# A nanobody against a winged helix-turn-helix domain

The target is a winged helix-turn-helix domain-containing protein from Methanolobus, possibly just one domain of it. Its binding site is largely helical, mixing nonpolar and charged side chains.

Target sequence: MDISIAILKIAMHGAKKTHIVYKANLNSTIADKYISTLEDKKLIERKENIFMTTDKGRMYEETASELMAH

Starting nanobody: QVQLQESGGGLVQAGGSLRLSCAASGSIDEFILAGWYRQAPGKEREFVAGILFGILRVYADSVKGRFTISRDNAKNTVYLQMNSLKPEDTAVYYCAVKDESGGFTRSSWKEGSLYWGQGTQVTVSS

Folding the sequences together gives this model.
Amino acid sequence: MDISIAILKIAMHGAKKTHIVYKANLNSTIADKYISTLEDKKLIERKENIFMTTDKGRMYEETASELMAH
Amino acid sequence: QVQLQESGGGLVQAGGSLRLSCAASGSIDEFILAGWYRQAPGKEREFVAGILFGILRVYADSVKGRFTISRDNAKNTVYLQMNSLKPEDTAVYYCAVKDESGGFTRSSWKEGSLYWGQGTQVTVSS
């Protein structure tokens, strides 16, 4: 599974960075790079310590999953 | 409305390489999807490679490791670098883009604003 897609799935209802790192089986440095990219594209947003997948991020995840399923 | 012009197709020997280009006309500042599909004689059109939201590169299993998709935002152009070509890659290759005009629903994604180029023939001889 693509790392960006995994992060967006984990953060659908909010997640701390430590939860993202654990659930996606990442290290902190790799997670920071992907989260930063997702924030830049407005696919995920940060409020204090919680990352939340945006509506745009949900569409991104759904689209990618559909294309990769076949 | 977006118009797409593919170029770079042709005849190449197995193991060879080609680079397809797709120049878009009309103004769409961001495409939800920009990518390539292909259709071989007697087969349905199939997804090859795409860039979602300008960041995720997605590839069909049959082309992973051999094809690379890229985009030049300044030129509004999408490229498909095709290496290690095989006879089964022979097809008409279509550029396709999807804008945000249909919104962010499943139905609008499947039915809406997908735009197609005219296609460019790629023929890989053994």

All structures and outcomes here are computer predictions, not measurements. Each step mutates the template, the best design so far, and is compared with it. Mutated residues are the binder's, and the residues they touch are the target's. Numbering is sequential along each chain, not by an antibody scheme.

## The CDR2 and CDR3 contacts

Problem: Binder Leu52 rests on target Tyr60, Thr63, Ala64 and Leu67, while binder Arg106 grazes Glu62. What follows from leucine 52 to methionine with arginine 106 to aspartate?

Solution: The pair is predicted to destabilize the complex. No reliable pose emerges. Methionine may fit less snugly, or aspartate may repel Glu62.

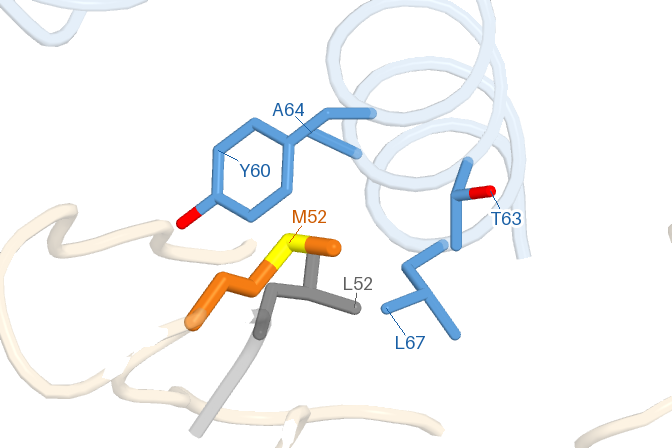
Leucine 52 to methionine near Tyr60, Thr63, Ala64 and Leu67, with the old side chain gray, the new one orange and target residues blue. The close-ups each come from a single predicted structure, whose polar contacts are dashed; the description keeps to bonds found in a majority of the models.

Problem: Leu52 covers that same patch, Phe53 touches Lys56 and Tyr60, and Phe104 touches Met59. How do leucine 52 to threonine, phenylalanine 53 to tyrosine and phenylalanine 104 to leucine fare?

Solution: Together they are expected to hurt. Their placement is uncertain, but two side chains shrink, plausibly weakening nonpolar packing.

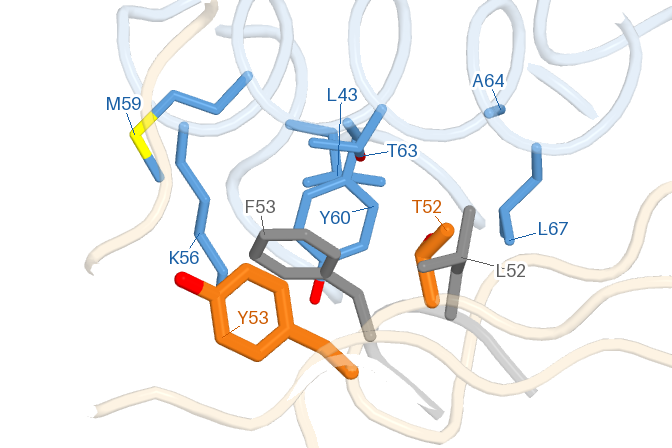
Leucine 52 to threonine and phenylalanine 53 to tyrosine near Lys56, Tyr60 and Leu67.

Problem: Trp109 lies against Thr63 and Glu66. What does tryptophan 109 to isoleucine do?

Solution: Predicted affinity hardly moves, and the template stays. Isoleucine keeps Thr63 and trades Glu66 for Leu67, suggesting that a smaller nonpolar group can serve here.

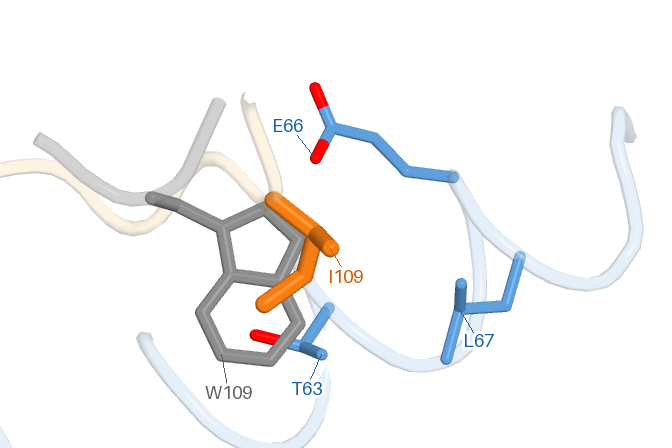
Tryptophan 109 to isoleucine beside Thr63, Glu66 and Leu67.

Problem: Leu52 and Leu56 both touch Tyr60, and Leu56 also reaches Asp2 and Ile5. What about leucine 52 to asparagine with leucine 56 to alanine?

Solution: Affinity is expected to fall. The pose is unresolved, though both mutations remove hydrophobic surface that probably covers Tyr60.

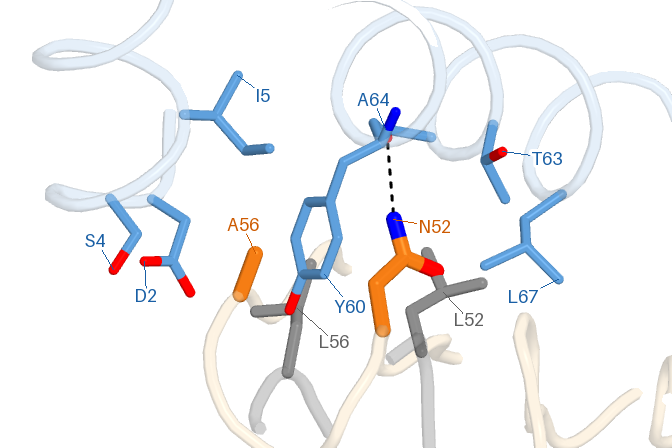
Leucine 52 to asparagine and leucine 56 to alanine near Ile5, Tyr60 and Leu67.

Problem: Gly54, in CDR2, has no lasting target contact. What comes of glycine 54 to leucine?

Solution: This mutation is predicted to destabilize the complex. No dependable pose results. Glycine permits backbone angles that leucine disfavors, and the loop may need them.

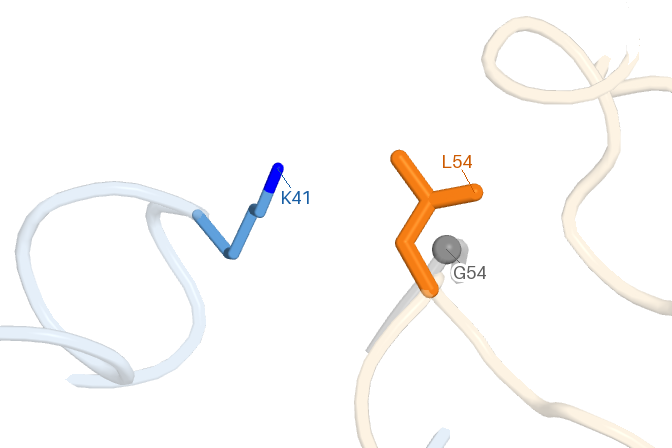
Glycine 54 to leucine near Lys41.

Problem: Leu52 and Trp109 share Thr63, and Arg106 brushes Glu62. How do leucine 52 to serine, arginine 106 to asparagine and tryptophan 109 to alanine combine?

Solution: The combination is expected to reduce affinity. Its contacts are uncertain, but three smaller side chains probably leave the target helix poorly covered.

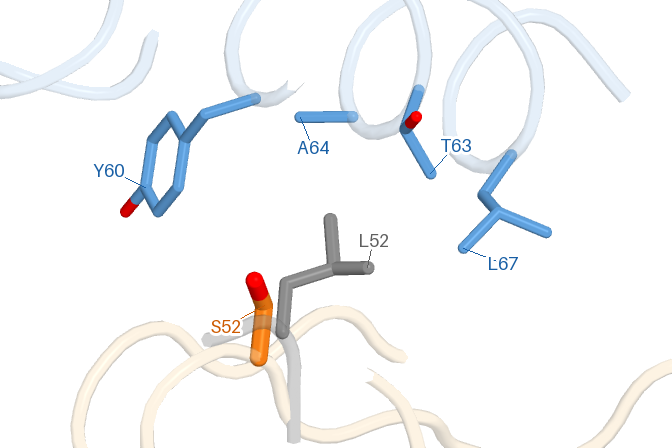
Leucine 52 to serine, laid onto the template's pose, near Tyr60, Thr63, Ala64 and Leu67.

Problem: Lys110 only just reaches Glu66. What is the effect of lysine 110 to tyrosine?

Solution: The prediction is about level, so the template stays. The variant's pose is doubtful, but such a faint contact may leave little to lose.

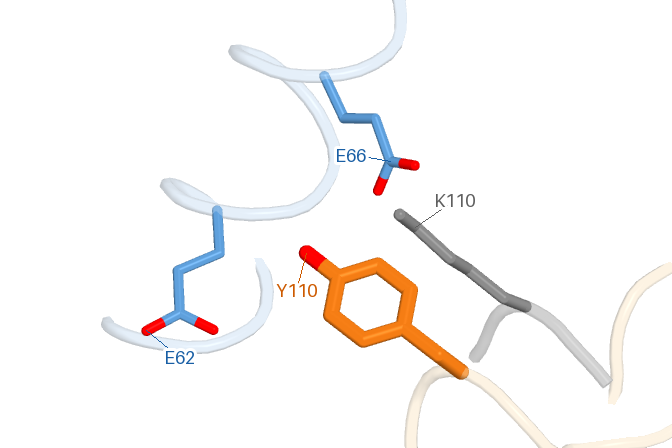
Lysine 110 to tyrosine, laid onto the template's pose, near Glu62 and Glu66.

## Around target Lys41 and Tyr60

Problem: Binder Phe53, Ile55 and Leu56 all touch Tyr60, with Ile55 also meeting Thr37 and Lys41. What about phenylalanine 53 to isoleucine, isoleucine 55 to glutamate and leucine 56 to valine?

Solution: These mutations are expected to hurt. No clear pose forms. Glutamate could in principle pair with Lys41, but reshaping so much of the packing around Tyr60 may cost more.

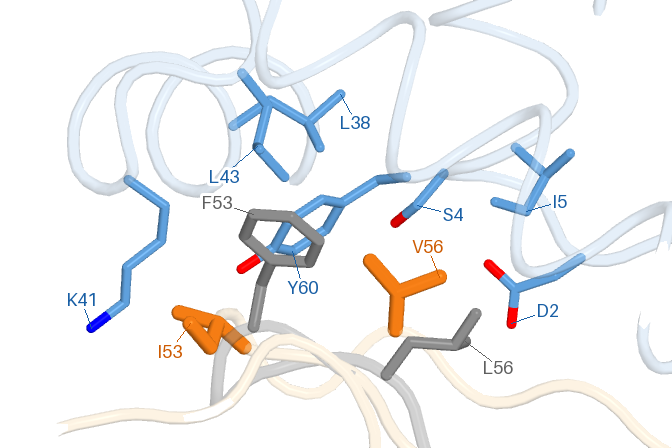
Phenylalanine 53 to isoleucine and leucine 56 to valine near Ile5, Lys41 and Tyr60.

Problem: Ile55 sits against Thr37, Lys41 and Tyr60. How does isoleucine 55 to arginine fare alone?

Solution: A less stable complex is predicted. The geometry is uncertain, but a long, positive side chain may crowd this spot and repel Lys41.

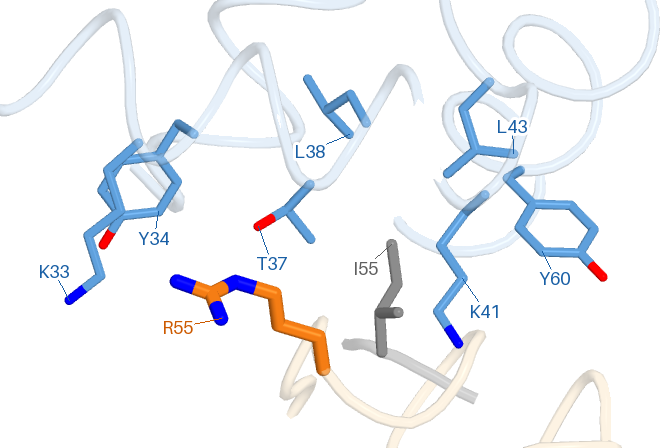
Isoleucine 55 to arginine near Thr37, Lys41 and Tyr60.

Problem: Phe53 touches Lys56 and Tyr60, next to Ile55 on Thr37, Lys41 and Tyr60. What follows from phenylalanine 53 to methionine with isoleucine 55 to leucine?

Solution: The pair is expected to enhance affinity and enters the template. Met53 keeps both partners, Leu55 keeps Lys41 and Tyr60, and binder Trp109 loses Thr63. No added contact explains the gain, though these more flexible side chains may settle more comfortably.

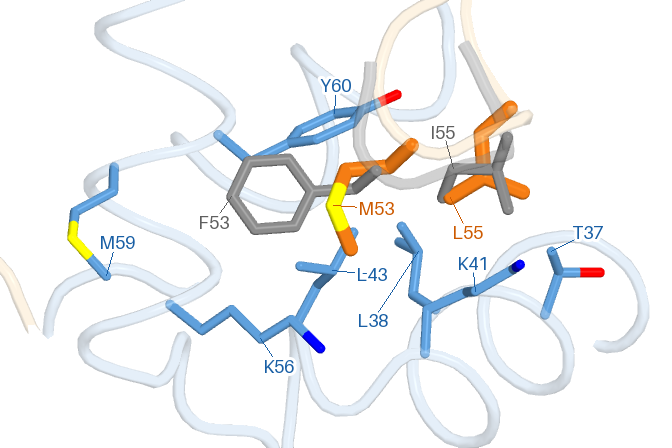
Isoleucine 55 to leucine and phenylalanine 53 to methionine near Lys41, Lys56 and Tyr60.

Problem: Leu55 now lies against Lys41 and Tyr60. What does leucine 55 to tyrosine do?

Solution: It is predicted to destabilize the complex severely. No credible pose is found. The rigid ring and its hydroxyl may be too bulky here.

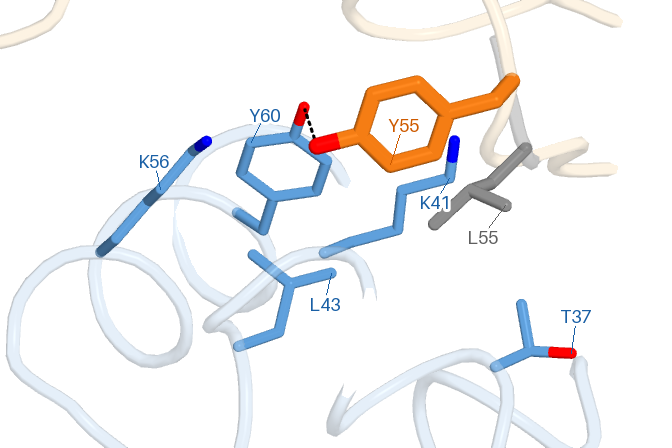
Leucine 55 to tyrosine near Thr37, Lys41 and Tyr60.

Problem: Leu52 touches Tyr60, Thr63 and Ala64, and Leu56 touches Asp2 and Ile5. Arg106 now contacts Met59 and forms a salt bridge with Glu62. What about leucine 52 to tryptophan, leucine 56 to tyrosine and arginine 106 to tyrosine?

Solution: Affinity is expected to drop sharply. The pose is unreliable, but the rings may crowd the interface, and tyrosine cannot supply the salt bridge.

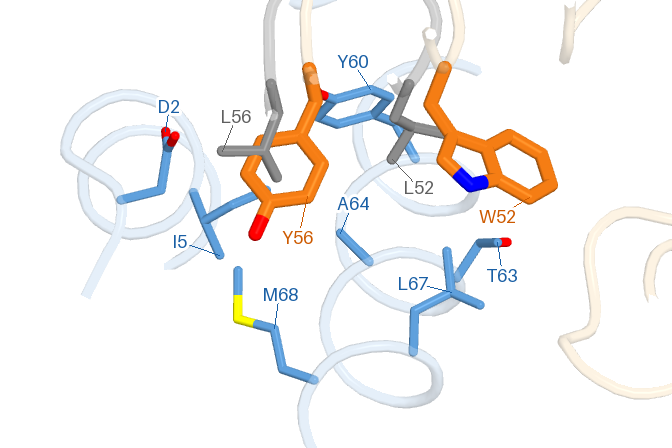
Leucine 56 to tyrosine and leucine 52 to tryptophan near Ile5, Tyr60 and Ala64.

## Along target Lys56, Met59 and Tyr60

Problem: Binder Ile32, in CDR1, makes no consistent target contact. What comes of isoleucine 32 to phenylalanine?

Solution: The mutation is predicted to stabilize the complex and joins the template. Phe32 reaches Met59, Tyr60 and Thr63, apparently filling space that isoleucine leaves open. Binder Leu55 also gains Thr37, and binder Phe104 gains Met59.

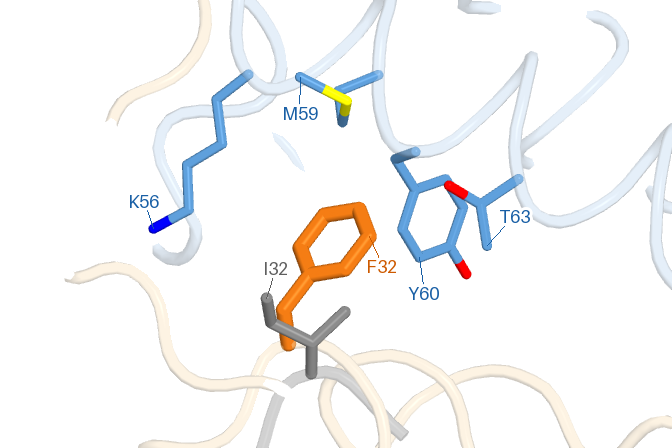
Isoleucine 32 to phenylalanine beside Lys56, Met59, Tyr60 and Thr63.

Problem: Met53 touches Lys41, Leu43, Lys56 and Tyr60, with a backbone hydrogen bond to Lys41. Ser108 has no stable contact, and Trp109 rests on Met59. How do methionine 53 to aspartate, serine 108 to asparagine and tryptophan 109 to leucine fare?

Solution: They are expected to hurt considerably. With no trustworthy pose the cause is unclear, though the two CDR3 mutations might disturb that loop's fit against Met59.

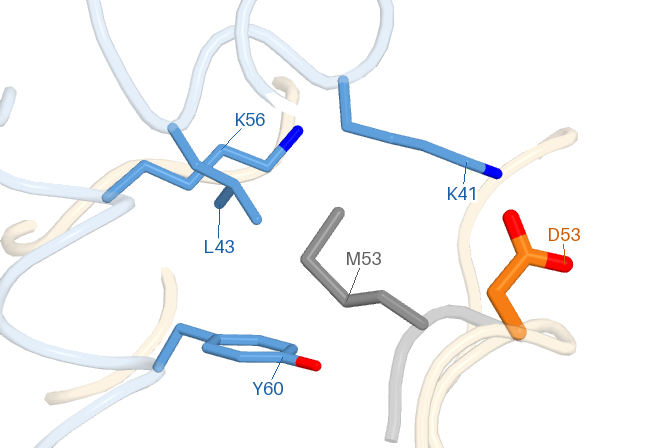
Methionine 53 to aspartate, laid onto the template's pose, near Lys41, Leu43, Lys56 and Tyr60.

Problem: Gly103, in CDR3, lacks a regular target partner. What is the effect of glycine 103 to alanine?

Solution: Predicted stability is essentially unchanged, and the mutation is not kept. Ala103 also stays off the target, while binder Trp109 picks up Glu66. A methyl group seems to be tolerated.

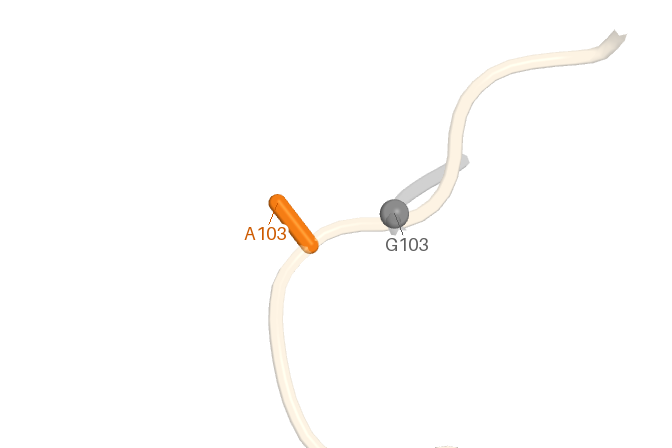
Glycine 103 to alanine, with no target residue close enough to draw.

Problem: Leu55 touches Thr37, Lys41 and Tyr60, and Phe104 touches Asp55, Lys56 and Met59. What about leucine 55 to phenylalanine with phenylalanine 104 to tryptophan?

Solution: The pair is expected to reduce affinity. Phe55 loses Thr37, Trp104 keeps the same partners, and binder Leu56 gains Ile5 and Tyr60. As with tyrosine, a ring at 55 may fit poorly, although Trp104 could contribute.

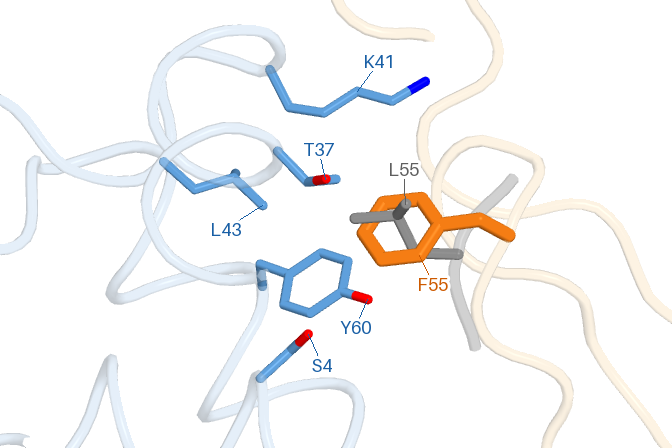
Leucine 55 to phenylalanine near Thr37, Lys41 and Tyr60.

Problem: Phe32 spans Met59, Tyr60 and Thr63, while Gly103 stays off the target. What follows from phenylalanine 32 to leucine with glycine 103 to tyrosine?

Solution: A large loss of stability is predicted. Leu32 misses Thr63, and Tyr103 finds no partner. Binder Met53 loses its packing against Lys41, and binder Leu55 loses Thr37. Leucine may underfill the space, or tyrosine may distort CDR3.

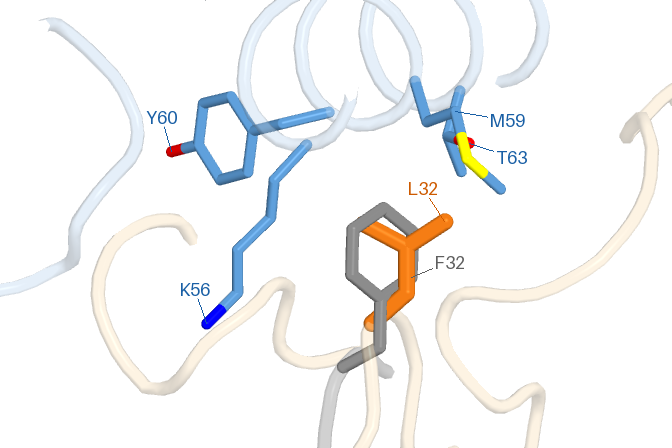
Phenylalanine 32 to leucine beside Lys56, Met59, Tyr60 and Thr63.

Problem: Asp29 skims Lys41, Met53 touches Lys41, Leu43, Lys56 and Tyr60, and Gly112 has no persistent contact. How do aspartate 29 to serine, methionine 53 to aspartate and glycine 112 to alanine combine?

Solution: They are expected to help, and all enter the template. Asp53 keeps Tyr60 and the backbone hydrogen bond to Lys41, and adds a salt bridge with Lys56, which binder Glu100 gives up. Ser29 and Ala112 make no lasting contacts. Binder Phe32 trades Thr63 for Lys56, binder Leu55 loses Thr37, and binder Leu33 and Phe47 gain Thr63 and His70, respectively. The new charge pair is a plausible cause but is not isolated. It also suggests that the earlier loss with Asp53 depends on the accompanying mutations.

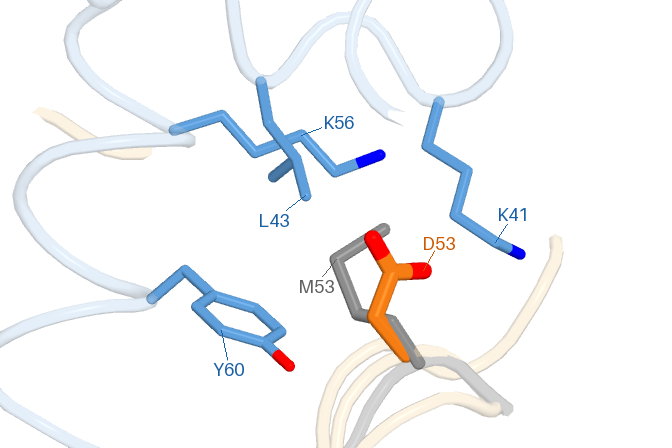
Methionine 53 to aspartate beside Lys41, Leu43, Lys56 and Tyr60.

## The whole interface

The best design carries Ser29, Phe32, Asp53, Leu55 and Ala112. It is predicted to bind far better than the starting nanobody, with moderate confidence in the modelled interface.

Final nanobody: QVQLQESGGGLVQAGGSLRLSCAASGSISEFFLAGWYRQAPGKEREFVAGILDGLLRVYADSVKGRFTISRDNAKNTVYLQMNSLKPEDTAVYYCAVKDESGGFTRSSWKEASLYWGQGTQVTVSS

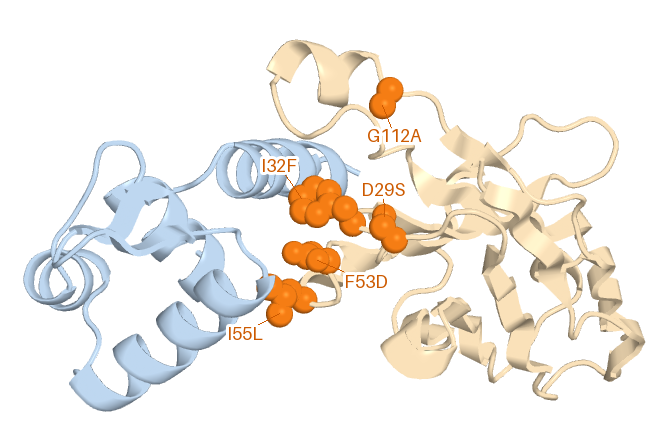
The final complex, with the target pale blue, the binder pale orange and side chains that differ from the start as orange spheres.

The predictions favor close packing around target Tyr60, with phenylalanine at binder position 32 and leucines at 52 and 55. Binder Leu33, Phe47, Leu56 and Val58 extend this nonpolar cover over target Thr63, Ala64, Leu67 and Met68. Binder Phe104 and Trp109 cover target Met59, and Trp109 hydrogen-bonds to Thr63, although isoleucine serves about equally at 109 in the starting design.

Around this core, the favored design pairs opposite charges: binder Asp53 with target Lys56, binder Arg106 with target Glu62, and binder Lys110 with target Glu62 and Glu66.

The predictions argue against leucine in place of binder Gly54, and against arginine or aromatic rings at binder position 55. They also favor keeping binder Leu52 and Leu56, with the caveat that neither is ever mutated alone.